# Reading an antibody interface on a Thioalkalivibrio globin, one edit at a time

The target is a globin from the bacterium Thioalkalivibrio; globins are compact, mostly helical proteins best known for carrying heme. The sequence shown may be one domain of a longer protein.

Target sequence: MKRTLQPLCDKIGHERIKAVIHAFYGKLRSDAQLGHFFAHIEDFSSHEARISDFWYTAMGGRLEHPPQVDMVGKHFPLGIQDADIDRWLEHFRATTAEHLEPGLAEQWVFMAEGIAGRLRQIVVHHQLR

The binder is an antibody Fv, made of a heavy variable domain (VH) and a light variable domain (VL). Residues are numbered sequentially along each chain as shown, not by an antibody numbering scheme.

Starting design: VH: EVQLVESGGGLVQPGGSLRLSCAASGFSISKHWMSWVRQAPGKGLEWVANISYSGDITYYLDSLKGRFTISRDNAKNSLYLQMNSLRAEDTAVYYCARGFLDGEQWSGPWGQGTLVTVSS VL: DIQMTQSPSSLSASVGDRVTITCRASQGVFFFFAWYQQKPGKAPKLLLYAADLLASGVPSRFSGSGSGTDFTLTISSLQPEDFATYYCQQQKASSSTFGQGTKVEIK

A model of the two together, with the target as the first chain:
Amino acid sequence: MKRTLQPLCDKIGHERIKAVIHAFYGKLRSDAQLGHFFAHIEDFSSHEARISDFWYTAMGGRLEHPPQVDMVGKHFPLGIQDADIDRWLEHFRATTAEHLEPGLAEQWVFMAEGIAGRLRQIVVHHQLR
Amino acid sequence: EVQLVESGGGLVQPGGSLRLSCAASGFSISKHWMSWVRQAPGKGLEWVANISYSGDITYYLDSLKGRFTISRDNAKNSLYLQMNSLRAEDTAVYYCARGFLDGEQWSGPWGQGTLVTVSS
Amino acid sequence: DIQMTQSPSSLSASVGDRVTITCRASQGVFFFFAWYQQKPGKAPKLLLYAADLLASGVPSRFSGSGSGTDFTLTISSLQPEDFATYYCQQQKASSSTFGQGTKVEIK
């Protein structure tokens, strides 16, 4: 018996990815601890679209014009601490749980935890040069 | 010092069962996904199973689904692998491995392994 | 399942040589990717995680590169203790796959 594994982007679907990202950014922008990190973004619709496309491609999706997302570098605000990343993950876990079946939510959270961990090492602890 | 110690391996006949244990020390497994990985004599590494932080979600190599059960007891800081309906091709050294945590350590440490031999 | 193909399956090299091992994933794995060293009779030892981050205590002569599908492990100047078998690994919550291994032998 031969099985074809469906990538996570197709199991969740692009439209649900967009919905989760929109709800997530709503939580981030209104959070007393994190909201100031997003004060410089003028067009949230465009920003959310790029982030949604990023997640779609990270989950195995293909796009004609893959998004350019700076995971490290000049656009990350100075002063991000471990506690800020922890709070970010709390919102991410809550939002995915609200929108997705537990199995799908946990797979996406697994990826988000990995990205947060790499970010923590690079931006907070400065491991890469 | 972070350590993982596997136990419960041995000689078993085809169709038999074994329960492997992995005792962790120096860290709390409750913060980690945990894994079993095996290596047949003279062969490469083969992933067996993953288990989530709470134990509520498990994943298995497709060919093993239904025969093997991964479980954990976070209060005892221990991981388990129940192996049923064993076959000769299950002969291997079985390692437990600390898996993913939110960016601190993604793979490893690994235990020293416990040998399972399935032979009549 | 995601297949991980290492190249070469074996190589012979001398102390001081630059050694490069590649690993290709059949599907994109982003940076959920690790390299291991294994000596006979021992458990695998983590060298690199998150594709290119050096594990604690691993010498800086080991480096990694790549993301997505094509990954490389480089040993800049091979030392006597580096003769071993090397494995790549992708890791997802739902599955994990190792490459078939690359044996690095003394010339």

Every structure and every outcome below is computed by a structure prediction model, and none has been checked in the laboratory.

In the starting model, both chains sit on a mostly helical surface of the target. On the VH side, W33 lies against the target's E106 and F110, I57 also rests on E106, and Y53 hydrogen-bonds to E113. From CDR-H3, F100 meets F110 and W106 meets G114. On the VL side, three phenylalanines in CDR-L1 cover different patches: F30 contacts F54 and I115, F31 contacts G114, I115 and R118, and F32 contacts M111 and G114. In CDR-L2, D52 forms a salt bridge with the target's R118, L53 rests on Q121, and the backbones of A50 and L54 hydrogen-bond to R118 and Q127. A93 in CDR-L3 adds a small contact with F110.

Each step below tests its edits on the running best, which at first is this starting design.

## Step 1: VH E104P

E104 is in CDR-H3, at the edge of the interface, where it only grazes the target's R120 and Q121. The edit replaces a flexible, charged side chain with a rigid ring.

The edit is predicted to impair binding severely, so the starting design remains the running best. The model gives no reliable placement for the variant, so there are no new contacts to read. Proline restricts the backbone, and a disturbed loop is one possible reason, but the contacts cannot confirm it.

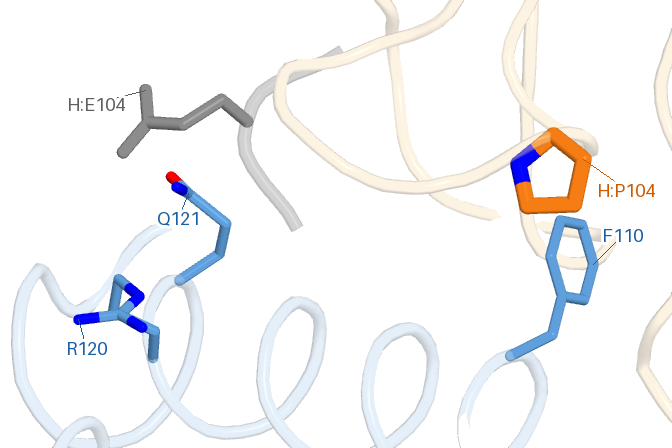
VH E104P near the target's F110, R120 and Q121, with the old side chain in gray, the new one in orange and the target's residues in blue. Each close-up shows one of several predicted models, with close polar atoms joined by dashes; the discussion ignores those that don't recur across predictions.

## Step 2: VH Y53K/I57N

Both edits are in CDR-H2. Y53 hydrogen-bonds to the target's E113, while I57 rests its greasy side chain on E106, an acid.

Together they are predicted to improve binding, and the pair becomes the running best. K53 now forms a salt bridge with E113, although it also sits near the like-charged R93. N57 makes only slight contact with G103 and E106. Pairing a positive side chain with an acid probably helps, but the two edits were not separated, so neither can claim the gain.

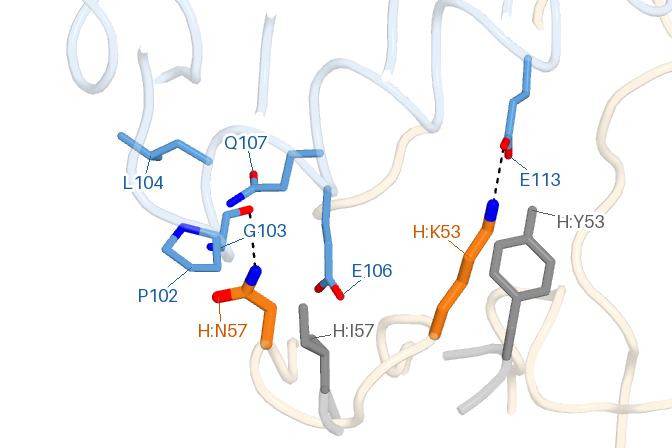
VH Y53K/I57N near the target's P102, G103, L104, E106, Q107 and E113.

## Step 3: VH D56Y and VL F30L/S94D

VH D56, in CDR-H2, has no steady contact with the target. VL F30, in CDR-L1, now lies against the target's F54 and A58. VL S94, in CDR-L3, touches nothing consistently.

This trio is predicted to be helpful and is carried forward as the running best. VH Y56 lies against the target's P102 and G103, VL L30 keeps A58 but gives up F54, and VL D94 still has no steady contact. The new aromatic surface at VH 56 is a plausible source of the gain, though the trio does not isolate it.

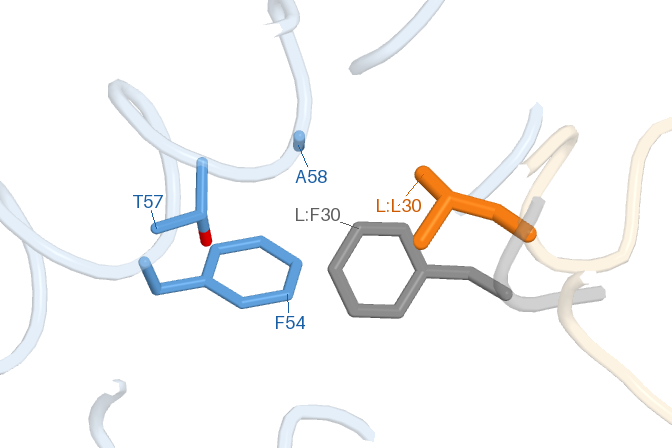
VL F30L near the target's F54, T57 and A58.

## Step 4: VH K31S

K31 is in CDR-H1 and has no steady contact with the target. The edit swaps a long, positively charged side chain for a short, neutral one.

Binding is predicted to stay about the same, and the running best does not change. S31 makes no steady contact either, which fits a position that lies outside the working interface.

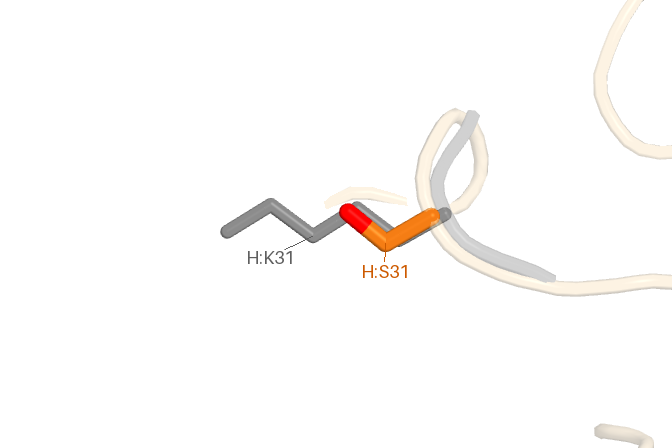
VH K31S, with no target residue close enough to be drawn.

## Step 5: VH Y56F and VL Y49I

VH Y56 is the tyrosine from step 3, lying against the target's P102 and G103. VL Y49 is a framework residue that just reaches Q121. One edit removes only a hydroxyl; the other replaces an aromatic ring with a smaller aliphatic group.

The pair is predicted to impair binding, so it is dropped. VH F56 keeps P102 but loses G103, and VL I49 loses its slight contact with Q121. Both changes reduce contact, which may explain the result, but the two cannot be told apart.

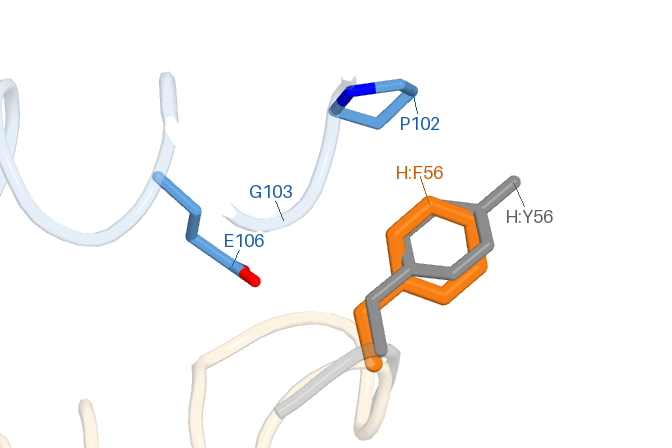
VH Y56F near the target's P102, G103 and E106.

## Step 6: VH G99I

G99 is in CDR-H3. With no side chain, it makes no steady contact with the target. The edit adds a branched, greasy group.

This single edit is predicted to improve binding, and it joins the running best. I99 now lies against the target's F110. Nearby, VH W33 reaches Q107, L101 reaches G114 and D102 reaches G117. The likely reason is simple: a hydrophobic side chain now meets a hydrophobic target residue where there was none before.

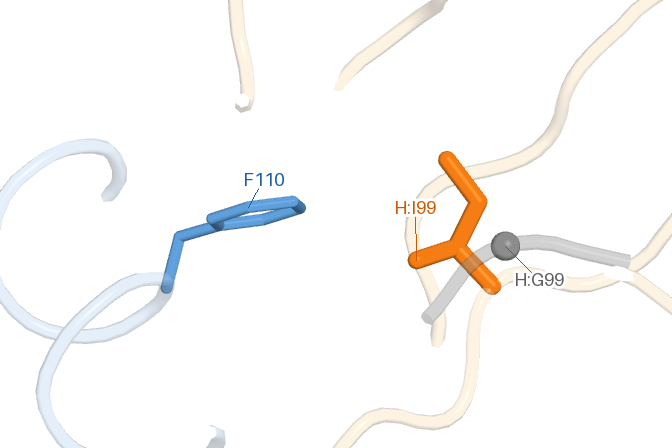
VH G99I near the target's F110.

## Step 7: VL F31Y

F31, in CDR-L1, lies against the target's G114, I115 and R118. The edit keeps the ring and adds a hydroxyl.

It is predicted to be harmless, with no real gain, and the running best stands. Y31 still covers I115 and R118 but no longer G114. Keeping the aromatic ring probably preserves most of what this position offers.

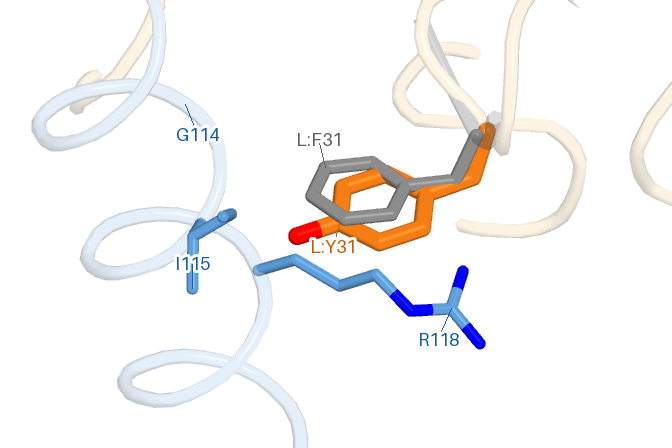
VL F31Y near the target's G114, I115 and R118.

## Step 8: VH E104P

This is the edit from step 1, now made in a background that carries the changes from steps 2, 3 and 6. Here E104 brushes only Q121.

This time the edit is predicted to make little difference, and the running best is kept. P104 brushes Q121 just as the glutamate did. The same substitution can evidently be judged differently in a different background; the contacts do not show which earlier change accounts for that.

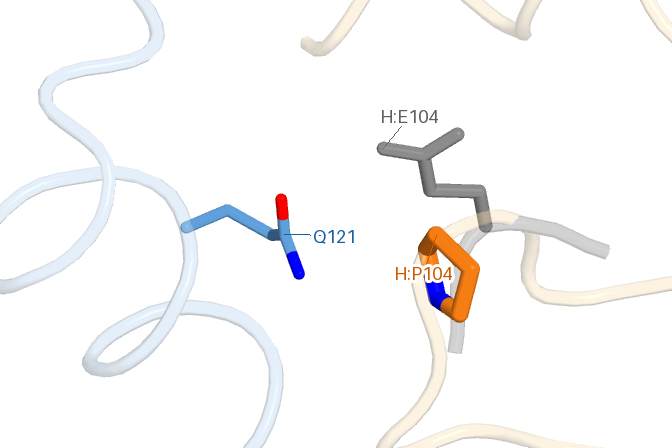
VH E104P near the target's Q121.

## Step 9: VL D52E

D52, in CDR-L2, forms salt bridges with two target arginines, R118 and R129, and also lies against R129. Glutamate carries the same charge on a side chain one carbon longer.

Predicted binding is essentially unchanged, so the running best remains. E52 keeps the salt bridge with R118, loses the one with R129 and gains contact with L128. Across the interface, VH W33 no longer reaches Q107. Retaining the negative charge is the likely reason the swap is tolerated.

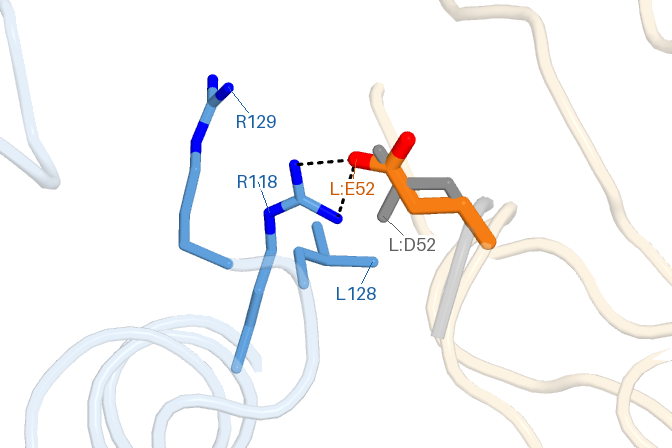
VL D52E near the target's R118, L128 and R129.

## Step 10: VH D102G and VL Q91L/K92G

VH D102, in CDR-H3, forms a salt bridge with the target's R120 and lies against G117, but it is also near D86, another acid. VL Q91 and K92, in CDR-L3, each only skim F110.

Despite the lost charge, the trio is predicted to be harmless, and the running best holds. VH G102 just grazes R120, and the two VL positions still skim F110. The whole pose shifts: VH Y59 now lies against Q107 and W106 against G114, while W33 loses Q107 and the backbone of S54 loses its hydrogen bond to E106. These exchanges may offset one another.

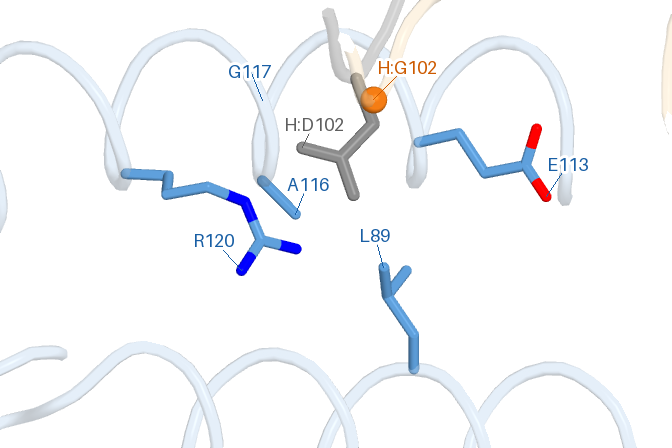
VH D102G near the target's L89, E113, A116, G117 and R120.

## Step 11: VH Y59R

Y59, at the far end of CDR-H2, hydrogen-bonds to the target's Q107. The edit brings in a longer, positively charged side chain.

Predicted binding barely moves, and the running best is unchanged. R59 finds no steady contact, but VH N57 picks up a hydrogen bond to Q107, while VL A93 loses F110. The replacement bond from N57 may be why losing the tyrosine costs so little.

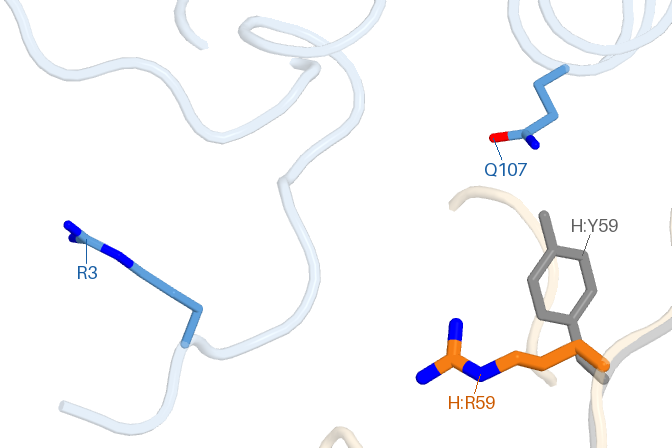
VH Y59R near the target's R3 and Q107.

## Step 12: VH S52T

S52, in CDR-H2, hydrogen-bonds to the target's E106. Threonine keeps the hydroxyl and adds one methyl group.

Even this small edit is predicted to impair binding, so the serine stays in the running best. T52 keeps the hydrogen bond and also lies against E106, but VH W33 loses its own contact there. VL K92 gains a hydrogen bond to the backbone of A58, which does not make up the difference. The extra bulk may crowd the tryptophan.

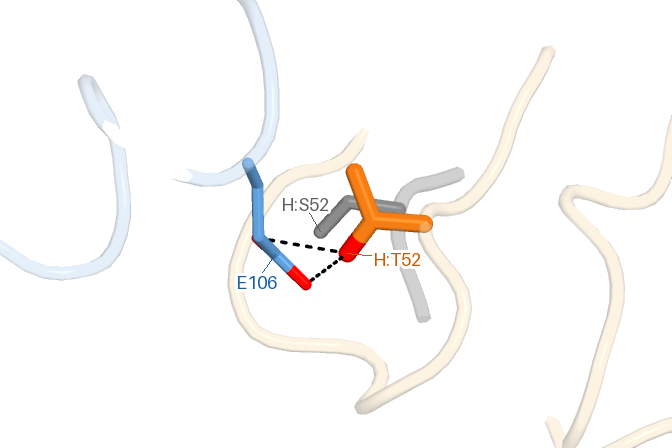
VH S52T near the target's E106.

## Step 13: VH S52K/S54H and VL F31Y

VH S52 and S54 both hydrogen-bond to the target's E106, and the backbone of S54 adds another bond to it. VL F31 covers G114, I115 and R118. The edits enlarge both serines and repeat the tyrosine from step 7.

The combination is predicted to be severely harmful, and the running best is retained. No reliable pose emerges, so the new contacts are unknown. Because VL F31Y was harmless alone in this same background, suspicion falls on the two VH edits. Larger side chains at tightly used serines are a reasonable explanation, but K52 and H54 were not tested apart.

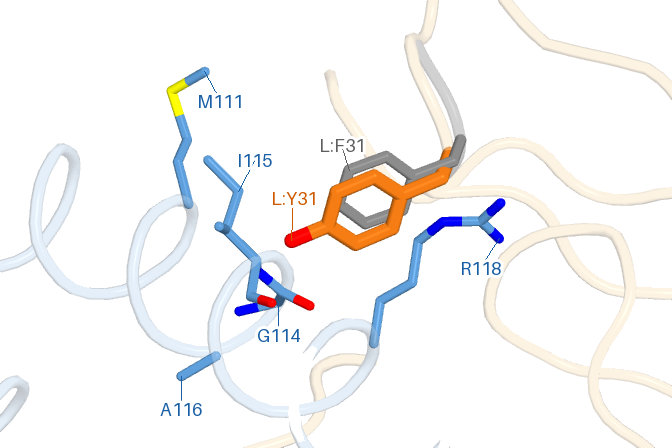
VL F31Y, laid onto the earlier design's pose, near the target's M111, G114, I115, A116 and R118.

## Step 14: VH L101R and VL Y49S/D52V

VH L101, in CDR-H3, lies against the target's F110 and G114. VL Y49 rests on Q121, and VL D52 pairs with R118 and R129.

The trio is predicted to impair binding, leaving the running best in place. VH R101 and VL S49 have no steady contact, and VL V52 only skims R118. New contacts from VH S52 to E106 and from VH F100 to G114 do not compensate. Lost greasy contact and lost charge pairing could both contribute, in unknown shares.

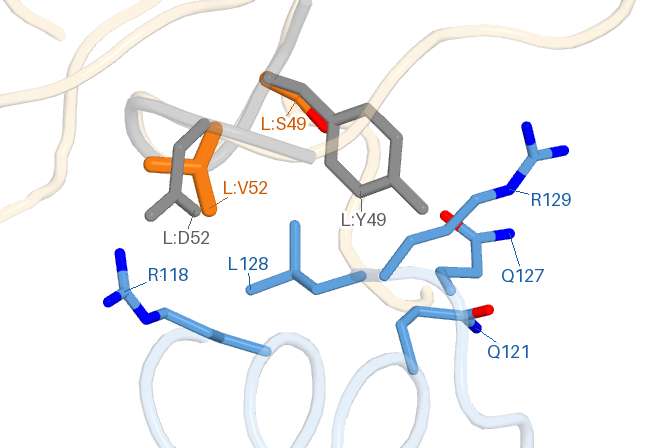
VL Y49S/D52V near the target's R118, Q121, Q127, L128 and R129.

## Step 15: VH K53Y/Y56S/L101P

K53 forms the salt bridge with the target's E113, Y56 lies against G103, and L101 covers F110 and G114. The first edit restores the starting tyrosine.

Predicted binding gets worse, and the running best survives. Y53 hydrogen-bonds to E113 and lies against E106 and V109, and S56 hydrogen-bonds to E106, but P101 has no steady contact. VH D102 also loses its contact with G117 and its salt bridge with R120. The lost hydrophobic contact at 101 is one candidate cause among several.

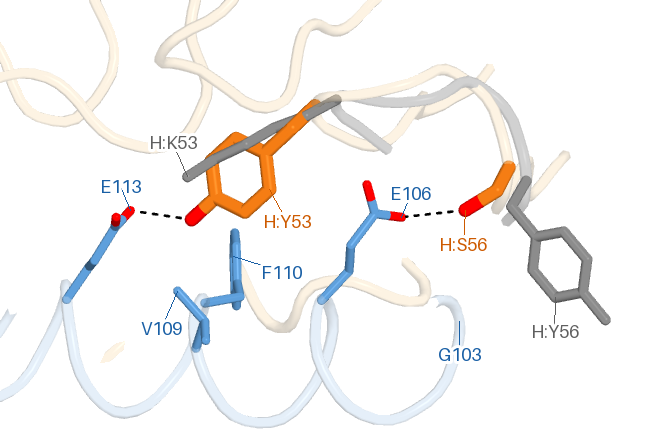
VH K53Y/Y56S near the target's G103, E106, V109, F110 and E113.

## Step 16: VH I99W and VL L30Q/F31L

VH I99 lies against the target's F110, VL L30 against A58, and VL F31 against G114, I115 and R118. The edits put a much larger ring at 99, a polar group at 30 and an aliphatic one at 31.

The trio is predicted to be severely harmful, so none of it is kept. VH W99 still touches F110, and F100 now reaches F110 and G114, but L101 loses both. VL Q30 only grazes A58, and VL L31 keeps I115 and R118. The bulk of W99 may displace L101, though the VL edits could share the blame.

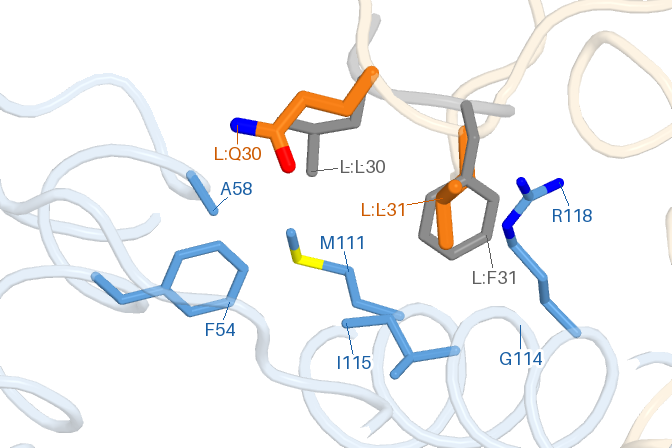
VL L30Q/F31L near the target's F54, A58, M111, G114, I115 and R118.

## Step 17: VL Q91L

Q91, in CDR-L3, skims the target's F110. The edit, part of the trio in step 10, is now made alone.

It is predicted to be harmless and brings no gain, so the running best is unchanged. L91 skims F110 as before, while VL L53 loses I122. A position with so little contact probably has little influence.

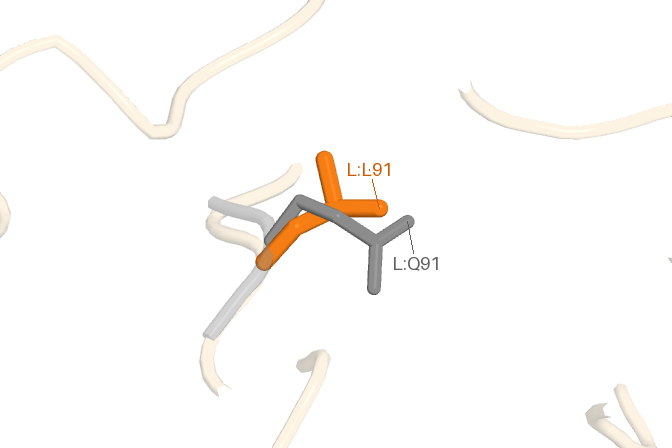
VL Q91L, with no target residue close enough to be drawn.

## The final design

The overall best is the design that has stood since step 6. It carries VH Y53K/D56Y/I57N/G99I and VL F30L/S94D, and its predicted improvement over the start is large.

Final design: VH: EVQLVESGGGLVQPGGSLRLSCAASGFSISKHWMSWVRQAPGKGLEWVANISKSGYNTYYLDSLKGRFTISRDNAKNSLYLQMNSLRAEDTAVYYCARIFLDGEQWSGPWGQGTLVTVSS VL: DIQMTQSPSSLSASVGDRVTITCRASQGVLFFFAWYQQKPGKAPKLLLYAADLLASGVPSRFSGSGSGTDFTLTISSLQPEDFATYYCQQQKADSSTFGQGTKVEIK

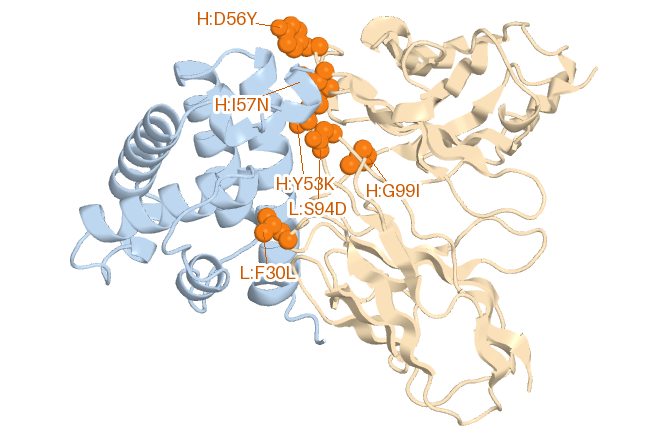
The whole final complex, with the target in pale blue, the binder in pale orange and the side chains that differ from the start as orange spheres.

## What this target wants from a binder

The predictions favor a greasy center flanked by charge pairs. At the center is the target's F110, with G114 beside it. VH 99 suits a mid-sized hydrophobic residue: isoleucine helped on its own, while tryptophan appeared only in a harmful trio. VH L101 seems worth keeping, since arginine and proline both came in losing groups, though never alone. VH W33 touches E106, Q107 and F110 and was never edited.

Around the target's acids E106 and E113, the predictions favor small, polar residues at VH 52 and 54, and lysine at 53. The case for serine at 52 is the firmest, because threonine alone did harm. Those for S54 and K53 rest on grouped edits. At VH 56, tyrosine looks better than aspartate, phenylalanine or serine, again only from combinations.

On the VL side, the target's arginines R118 and R129 call for an acid at 52: glutamate is tolerated, while valine appeared in a losing group. An aromatic ring suits VL 31, as phenylalanine or tyrosine. Leucine is a sound choice at VL 30, and tyrosine at 49 is best left alone, although neither was tested singly.

Contact alone is not a guide to importance. VH D102 has a salt bridge, yet its loss was tolerated alongside two other edits, and VH Y59 could give up its hydrogen bond. VH 31 and VL 91 appear free to vary. The main things to avoid are added bulk at VH 52, and probably at 54, and the loss of greasy contact around F110. Proline at VH 104 calls for caution, since its predicted effect depends on the rest of the design.